Student: The target is a winged helix-turn-helix domain-containing protein from Psychrobacter: MNTTQPKQNYKQIIHNHMLGGKTISTMEAFTQYGITCFLQRISELRATGVIIQDETVKQNGKRFKRYWIDKQANDLSDEVTL

The starting binder is an antibody Fv: VH: QVQLQESGPGLVKPSETLSLTCTVSGGSYSVSRGLWGWIRQPPGKGLEWIGSIYNGESTNYNPSLKSRVTISVDTSKNQFSLKMNSMTAADTAVYYCARIIRVKLPGSEEIRGVFFDYWGQGTLVTVSS VL: QSALTQPPSVSGAPGQRVAISCTGSSANIGAGLFVHWYQQLPRTAPKLLIYGNSQRASGVPDRFSGSQSGTSASLVITGLQPEDEADYFCQSADLSLAAEVFGTGTKVTVL

Folding the sequences together gives this model.
């Protein structure tokens, strides 16, 4: 079964989630938003210049990555506003 | 007037690991607070982005190279480095380090790309038996 | 195929106008990602020329100008000078490749 939502919509949903101060993982993106191909959306955001932190988490014997935006790190980055 | 200078070996044997460093000088801040990238250019050919490191820890790599590339910082020497495993003749190129600047829209939090405002002079790396 | 395509070469006499196209797609320029331009003189590193589609870098003469429309961008050099003989590259982010991408490059020859 194919999703009907555009990939750009998913990218924006994930970006807004992290801008709200929350972490997110592949499983959470699927369970909360129905998003598949989560890691591709992270790669797209990084390609545009969004600084996204990640770490490996161990929980209940399982290992996975979680992702977030550190607002202070992004506010201090070298940038120009057009 | 940030200045960047690449250093490392000019000759690498096939299957070995390339290790380059970029020394950053002339700036008012540590390498761990900046945005830095590596770009390469095969002789007579175009430019290829290899990867970037932001704020000393956050890395982003060209997916075509990601399995073989590591970028890191050494704050004590104000340097950042490139390691590239499993070198082949196709990796022969001039390697550049560069400073990255992000671009925002007016009235928006959106980042709409990056550019490279200062470049090192480049160092030729030849992969040969 | 390259994500950003440029003509391999353009030429002009001193004082003339030349234009270099950078043809992209909906995955890069067409997605609203900015175009940047670099000049590479023979045997030197690239130098930033234009950023954010149309902003000149510090010290760049105003005979260099950039623009963007749809999925393409253009660099225009008016009043062509002998020292403008160089390779020129456009650059943008690409969402499909998840990478920073440089154009194929254009050699400008001053006749």
């Amino acid at each position: 079964m194919n999703t009907t939502q555009p990939k750009q919509n998913y990218k924006q949903i994930i970006h807004n989630h992290m801008l709200g101060g929350k972490t997110i993982s592949t499983m959470e993106a699927f369970t909360q938003y129905g998003i598949t191909c989560f890691l591709q959306r992270i790669s797209e955001l990084r390609a545009t210049g969004v600084i996204i932190q990640d770490e490996t988490v161990k929980q209940n014997g399982k290992r996975f990555k979680r992702y977030w935006i550190d607002k202070q790190a992004n506010d201090l980055s070298d940038e120009v506003t057009l | 007037q940030v200045q960047l200078q690449e250093s490392g070996p000019g000759l690498v044997k096939p299957s070995e690991t390339l290790s380059l460093t970029c020394t950053v000088s002339g700036g008012s801040y540590s390498v761990s607070r900046g945005l830095w990238g590596w770009i390469r250019q095969p002789p007579g050919k175009g430019l290829e982005w290899i990867g970037s490191i932001y704020n000393g820890e956050s890395t982003n790599y060209n997916p075509s190279l990601k399995s073989r590339v590591t970028i890191s910082v050494d704050t004590s020497k104000n340097q950042f480095s490139l390691k590239m495993n499993s070198m082949t003749a196709a990796d022969t190129a001039v390697y550049y380090c560069a400073r990255i600047i992000r671009v925002k829209l007016p009235g928006s939090e959106e980042i709409r790309g990056v550019f490279f405002d200062y470049w090192g002079q480049g160092t030729l790396v030849t992969v040969s038996s | 195929q390259s994500a950003l395509t440029q003509p391999p070469s353009v030429s002009g006499a001193p004082g003339q106008r030349v234009a270099i196209s950078c043809t992209g797609s909906s995955a890069n320029i067409g997605a609203g990602l900015f175009v940047h331009w670099y000049q590479q003189l023979p045997r030197t590193a690239p130098k930033l020329l234009i950023y954010g589609n149309s902003q000149r870098a510090s010290g760049v003469p105003d005979r260099f100008s950039g623009s963007q429309s749809g999925t393409s961008a253009s660099l225009v050099i008016t009043g062509l000078q002998p020292e403008d003989e160089a390779d020129y590259f456009c650059q943008s982010a690409d969402l499909s490749l998840a990478a920073e991408v440089f154009g194929t490059g254009t050699k400008v020859t001053v006749l």

Where do they meet?

Tutor: The heavy-chain CDR-H3 loop pairs backbone to backbone with the target's tail, Asp78 to Leu82, and with target Thr48. Other loops surround these stretches. Numbering is sequential along each chain, following no antibody scheme. Every structure and every effect on binding here comes from computation rather than experiment.

Student: What happens with heavy-chain p.Asn55Leu, p.Arg99Lys and p.Ile101Tyr, plus light-chain p.Asp94Asn?

Tutor: Predicted affinity decreases. Heavy-chain residue 55 trades a hydrogen bond to the target's Ala73 backbone for packing, and heavy-chain Tyr101 misses target Glu79, which isoleucine touches. Either loss could matter, but the four mutations cannot be separated.

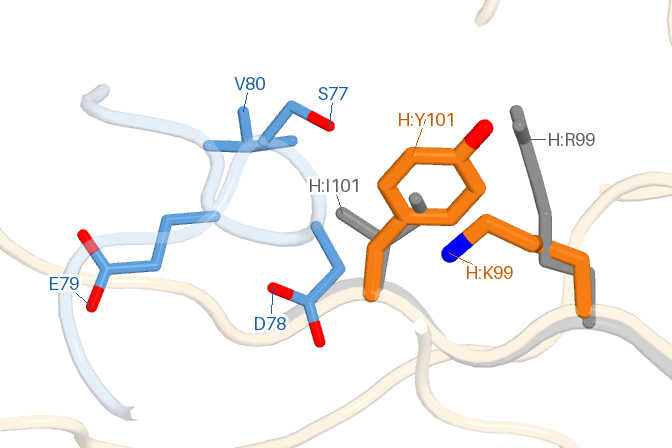
Heavy-chain p.Ile101Tyr and p.Arg99Lys near target Asp78 to Val80, with old side chains gray, new ones orange and target residues blue. These views use one predicted model apiece and draw its polar contacts as dashes; some don't hold up in repeat predictions, and the text doesn't count them.

Student: And heavy-chain p.Leu35Ser with p.Ile111Pro?

Tutor: The pair is predicted to be damaging, and no reliable pose emerges. The original leucine rests against target Ser77 and Asp78, and the isoleucine against target Gly49; the fate of those contacts is unknown.

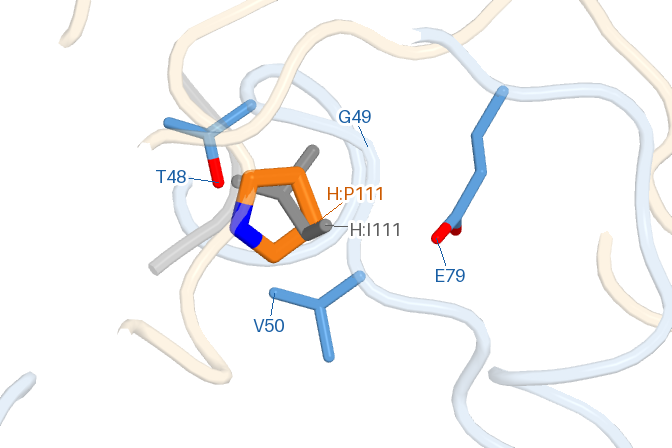
Heavy-chain p.Ile111Pro near target Thr48, Gly49, Val50 and Glu79.

Student: What about heavy-chain p.Leu35Asn with p.Asn60Asp?

Tutor: Predicted affinity falls, again without a trustworthy pose. Heavy-chain Asn60 hydrogen-bonds to the backbone of target Arg46. Aspartate's side chain cannot donate such a bond, which may contribute.

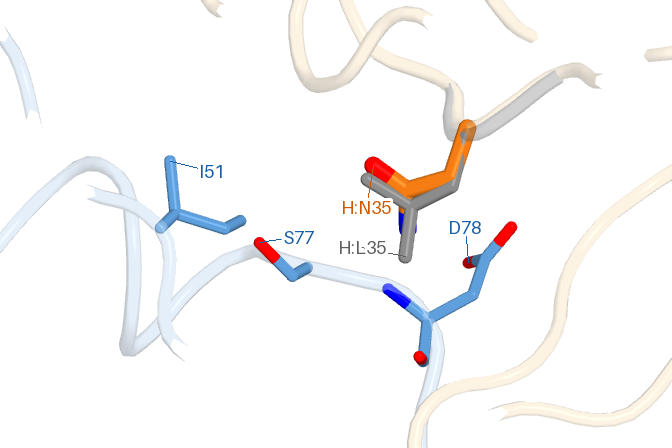
Heavy-chain p.Leu35Asn laid onto the earlier pose, near target Ile51, Ser77 and Asp78.

Student: How do heavy-chain p.Tyr29Asn, p.Leu35Ser, p.Pro106Glu and p.Arg112Leu fare?

Tutor: Predicted affinity increases, making this variant the running best. Heavy-chain Glu106 gains a backbone hydrogen bond with target Leu82, plausibly because it has the amide hydrogen that proline lacks. Target Asp78 loses its bond to heavy-chain Tyr29 but gains one to the heavy-chain Ser35 backbone. Heavy-chain residue 112 only grazes the target either way. The credit belongs to the group.

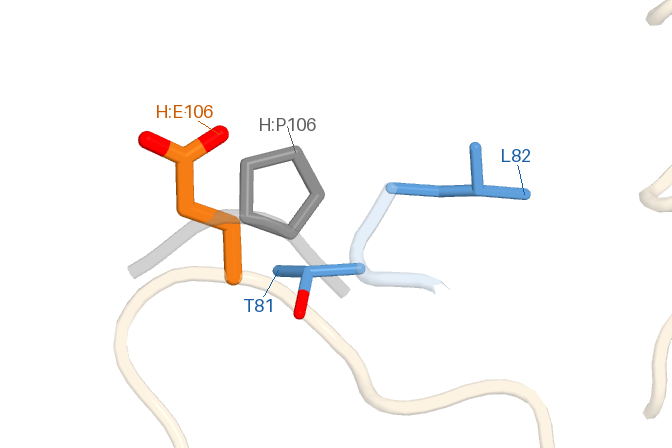
Heavy-chain p.Pro106Glu beside target Thr81 and Leu82.

Student: On that background, what does heavy-chain p.Ile111Pro do alone?

Tutor: It is predicted to be damaging. Proline still lies against target Gly49 and Val50, but the backbone hydrogen bond to target Thr48 disappears, presumably because proline cannot donate it. A new salt bridge between heavy-chain Glu110 and target Lys11 apparently fails to compensate.

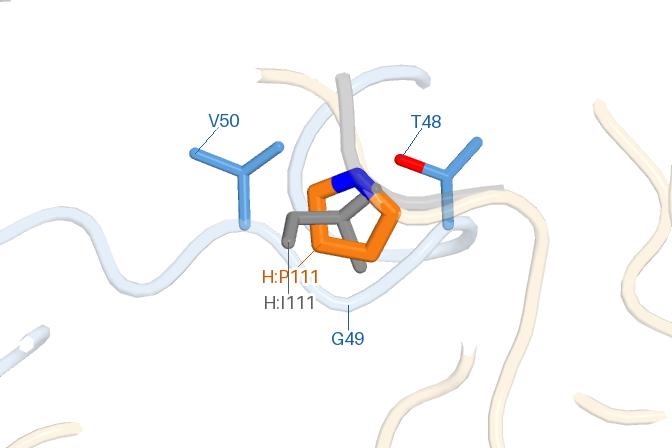
Heavy-chain p.Ile111Pro beside target Thr48, Gly49 and Val50.

Student: What of heavy-chain p.Arg33Ser, p.Asn55Leu and p.Leu112Thr with light-chain p.Tyr51Glu?

Tutor: Predicted affinity drops sharply, and the binder cannot be placed reliably. Light-chain Tyr51 covers target Val80, a nonpolar surface probably ill-suited to glutamate, and leucine cannot reproduce heavy-chain Asn55's hydrogen bond. Neither explanation is tested alone.

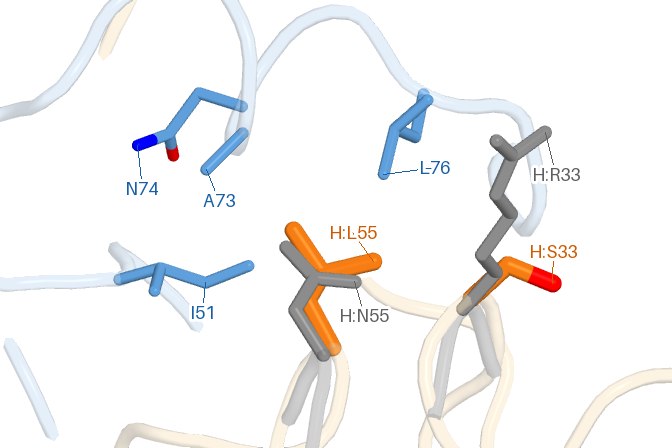
Heavy-chain p.Arg33Ser and p.Asn55Leu laid onto the earlier pose, near target Ala73, Asn74 and Leu76.

Student: And heavy-chain p.Lys104Glu?

Tutor: It is predicted to be strongly damaging. The backbone bonds with target Val80 and Leu82 survive, and a hydrogen bond to target Thr81 appears. However, a negative charge replaces a positive one beside target Glu79, so repulsion is the likely cause.

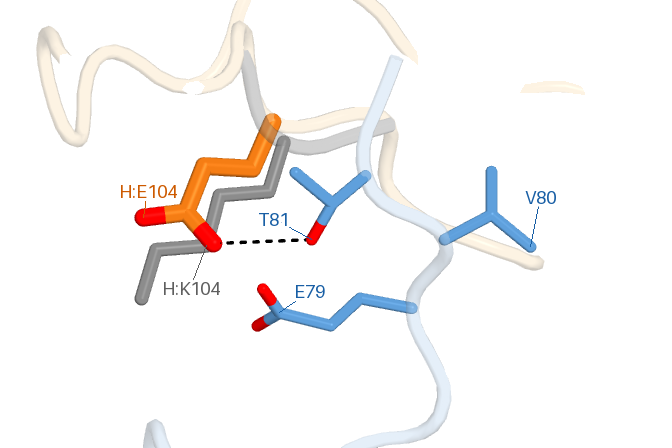
Heavy-chain p.Lys104Glu beside target Glu79, Val80 and Thr81.

Student: What does heavy-chain p.Gly113Ser do?

Tutor: Predicted affinity decreases greatly. The backbone bond with target Thr48 persists, so the local contacts don't explain it. Elsewhere some contacts form, while hydrogen bonds to target Asp78 and Ile52 vanish. Perhaps the loop needs glycine's small size or backbone freedom.

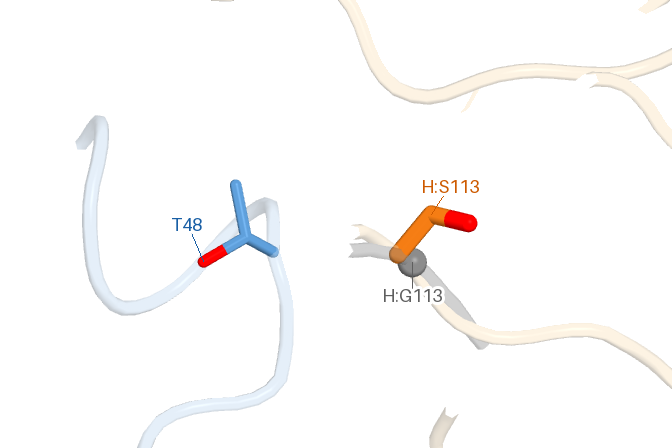
Heavy-chain p.Gly113Ser beside target Thr48.

Student: How about heavy-chain p.Asn29Gly with light-chain p.Ala93Lys?

Tutor: There is a large decrease in predicted affinity. The pose shifts, and heavy-chain Tyr54 and Ser58 lose hold of target Ile51 and Ile52. Light-chain Ala93 just brushes target Ala47 and Thr48, whereas lysine finds no stable partner. It may be too bulky there, though the glycine could also contribute.

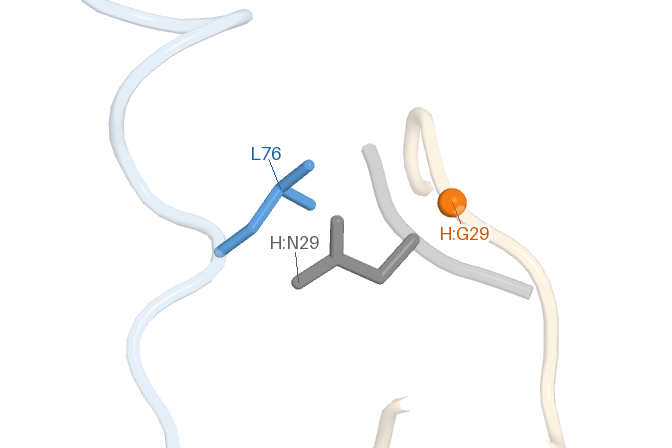
Heavy-chain p.Asn29Gly near target Leu76, with the old binder laid onto the new pose.

Student: What follows from heavy-chain p.Asn60Val, p.Arg102Asn, p.Leu112Pro and p.Gly113Glu?

Tutor: This variant is predicted to be severely damaging and yields no dependable pose. Heavy-chain Arg102 ordinarily forms a salt bridge with target Glu79 and hydrogen bonds to target Gly49 and Asn74. Short, neutral asparagine is unlikely to do all that. The variant also replaces heavy-chain Gly113, where even serine fares poorly.

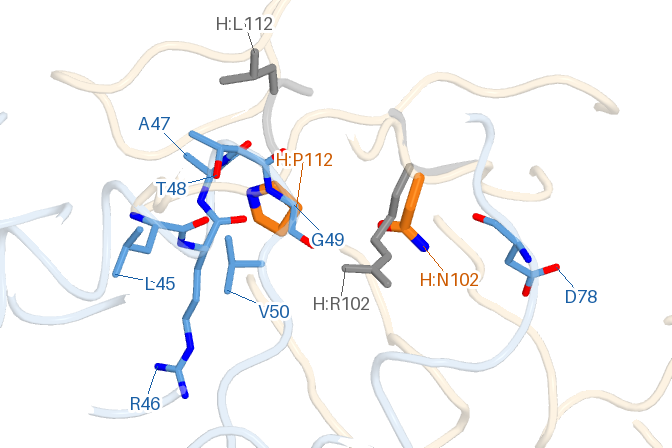
Heavy-chain p.Arg102Asn and p.Leu112Pro laid onto the earlier pose, near target Leu45 to Val50 and Asp78.

Student: And heavy-chain p.Ser35Ala?

Tutor: It is predicted to be advantageous and joins the running best. Alanine scarcely reaches target Leu76, and this position's backbone bond to target Asp78 is lost, but heavy-chain Arg99 now forms a salt bridge with that aspartate. The benefit may be indirect, although the same bridge does not rescue heavy-chain p.Gly113Ser.

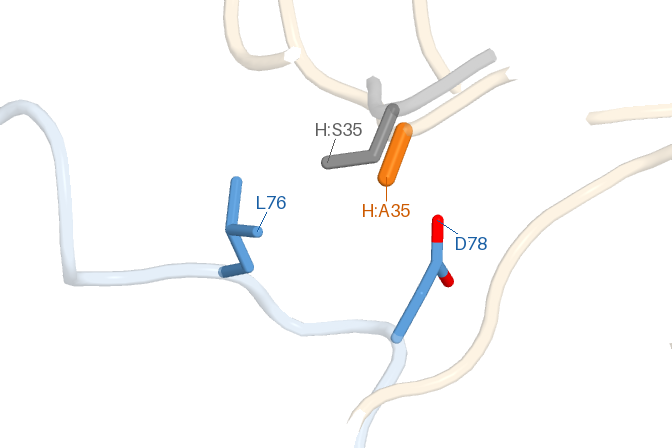
Heavy-chain p.Ser35Ala near target Leu76 and Asp78.

Student: What about heavy-chain p.Lys104Asn and p.Glu106Arg with light-chain p.Phe34Trp and p.Ala93Leu?

Tutor: Predicted affinity falls steeply, leaving the pose uncertain. The variant removes a positive charge beside target Glu79 and enlarges side chains near target Leu82 and Ala47. Poorer charge matching and crowding are both possible.

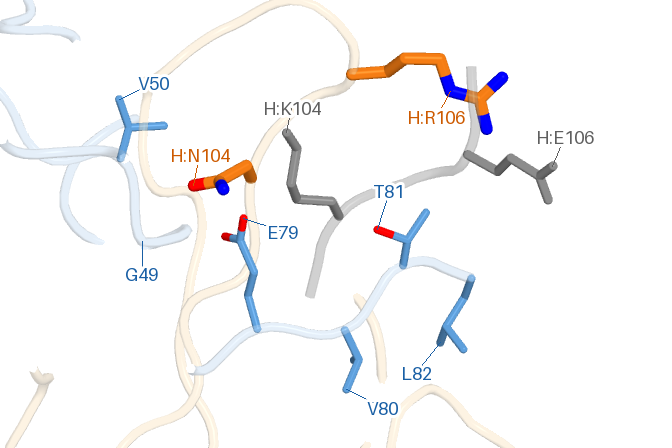
Heavy-chain p.Lys104Asn and p.Glu106Arg laid onto the earlier pose, near target Glu79 to Leu82.

Student: How do heavy-chain p.Ile101His, p.Val103Trp, p.Glu106Tyr and p.Gly113Ser fare?

Tutor: Together they are predicted to be highly damaging, with no convincing placement. Heavy-chain Ile101 and Val103 both nestle against target Val80, where rings may fit poorly. But the serine mutation is already unfavorable alone, so the rings cannot be singled out.

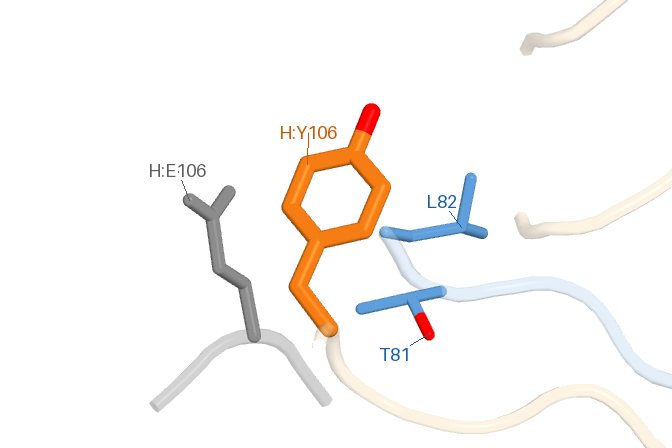
Heavy-chain p.Glu106Tyr laid onto the earlier pose, near target Thr81 and Leu82.

Student: And heavy-chain p.Asn29Tyr with p.Ile111Pro?

Tutor: Predicted affinity decreases sharply. The restored tyrosine hydrogen-bonds to target Asp78, replacing asparagine's bond to target Ser77. Proline again keeps its packing but forfeits the backbone bond to target Thr48, which probably explains part of the loss.

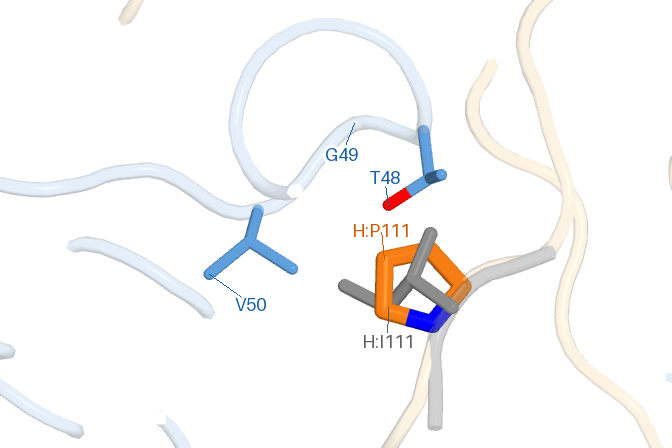
Heavy-chain p.Ile111Pro next to target Thr48, Gly49 and Val50.

Student: What happens with heavy-chain p.Tyr54Val and p.Ile111Asn?

Tutor: The combination is predicted to be very damaging, and its pose is unresolved. The tyrosine leans on target Ile51, and the isoleucine on target Gly49 and Val50. Shortening one and making the other polar may leave this nonpolar stretch poorly covered.

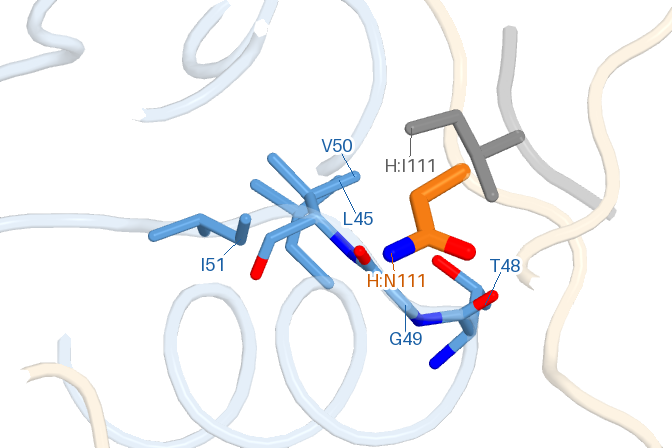
Heavy-chain p.Ile111Asn laid onto the earlier pose, near target Thr48 to Ile51.

Student: What about heavy-chain p.Asn60Tyr with light-chain p.Glu100Gln?

Tutor: Predicted affinity rises, and both mutations enter the running best. Heavy-chain Tyr60 stays against target Arg46, but its hydrogen bond moves from that residue's backbone to target Ile52's. Light-chain Gln100 bonds to the backbone of target Ala47, which glutamate hardly contacts. An amide can donate to a carbonyl where a carboxylate cannot, but either mutation could supply the gain.

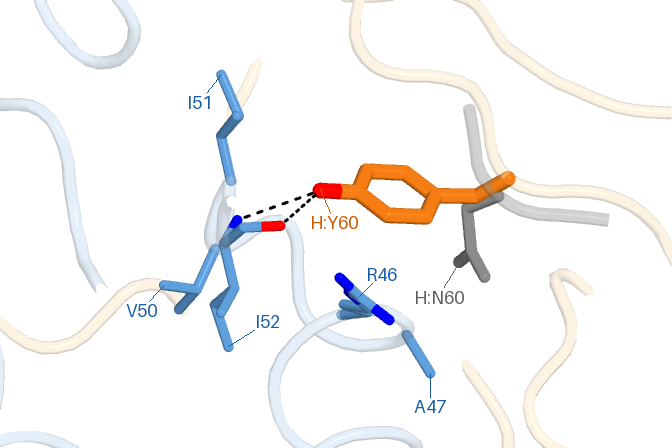
Heavy-chain p.Asn60Tyr near target Arg46, Ala47 and Ile52.

Student: Which design is best overall?

Tutor: That latest variant, whose sequence is: VH: QVQLQESGPGLVKPSETLSLTCTVSGGSNSVSRGAWGWIRQPPGKGLEWIGSIYNGESTYYNPSLKSRVTISVDTSKNQFSLKMNSMTAADTAVYYCARIIRVKLEGSEEILGVFFDYWGQGTLVTVSS VL: QSALTQPPSVSGAPGQRVAISCTGSSANIGAGLFVHWYQQLPRTAPKLLIYGNSQRASGVPDRFSGSQSGTSASLVITGLQPEDEADYFCQSADLSLAAQVFGTGTKVTVL

It carries heavy-chain p.Tyr29Asn, p.Leu35Ala, p.Asn60Tyr, p.Pro106Glu and p.Arg112Leu, plus light-chain p.Glu100Gln. Its predicted affinity is far above the starting design's, and its interface is modelled with confidence.

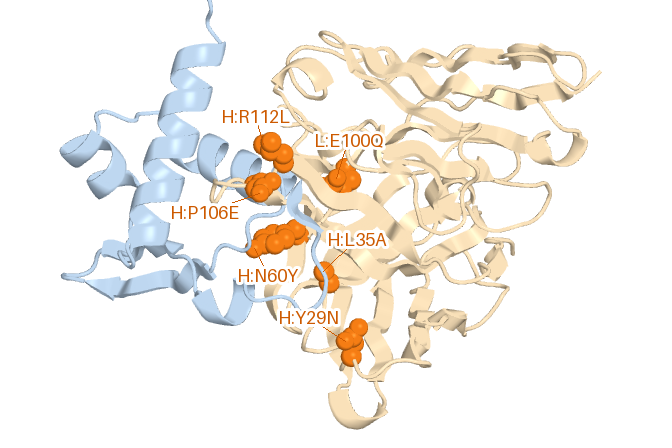
The whole final complex, with the target pale blue, the binder pale orange and side chains that differ from the start as orange spheres.

Student: So what does this target want from a binder?

Tutor: The predictions favor backbone pairing: heavy-chain residues 102, 104 and 106 with the target's tail, and heavy-chain residues 111 and 113 with target Thr48. They favor positive side chains, heavy-chain Arg99, Arg102 and Lys104, facing target Asp78 and Glu79.

Nonpolar contacts persist through every improvement: heavy-chain Ile101 and Val103 and light-chain Phe34 and Tyr51 around target Val80 and Leu82, and heavy-chain Ile111 and Tyr54 along target Gly49 to Ile51. Alanine is preferred to serine at heavy-chain position 35. Heavy-chain Tyr60 and light-chain Gln100, both bonding to the target's backbone, are favored as a pair.

The clearest things to avoid, each predicted to be damaging alone, are in the heavy chain: glutamate at 104, proline at 111 and even a side chain as small as serine at 113.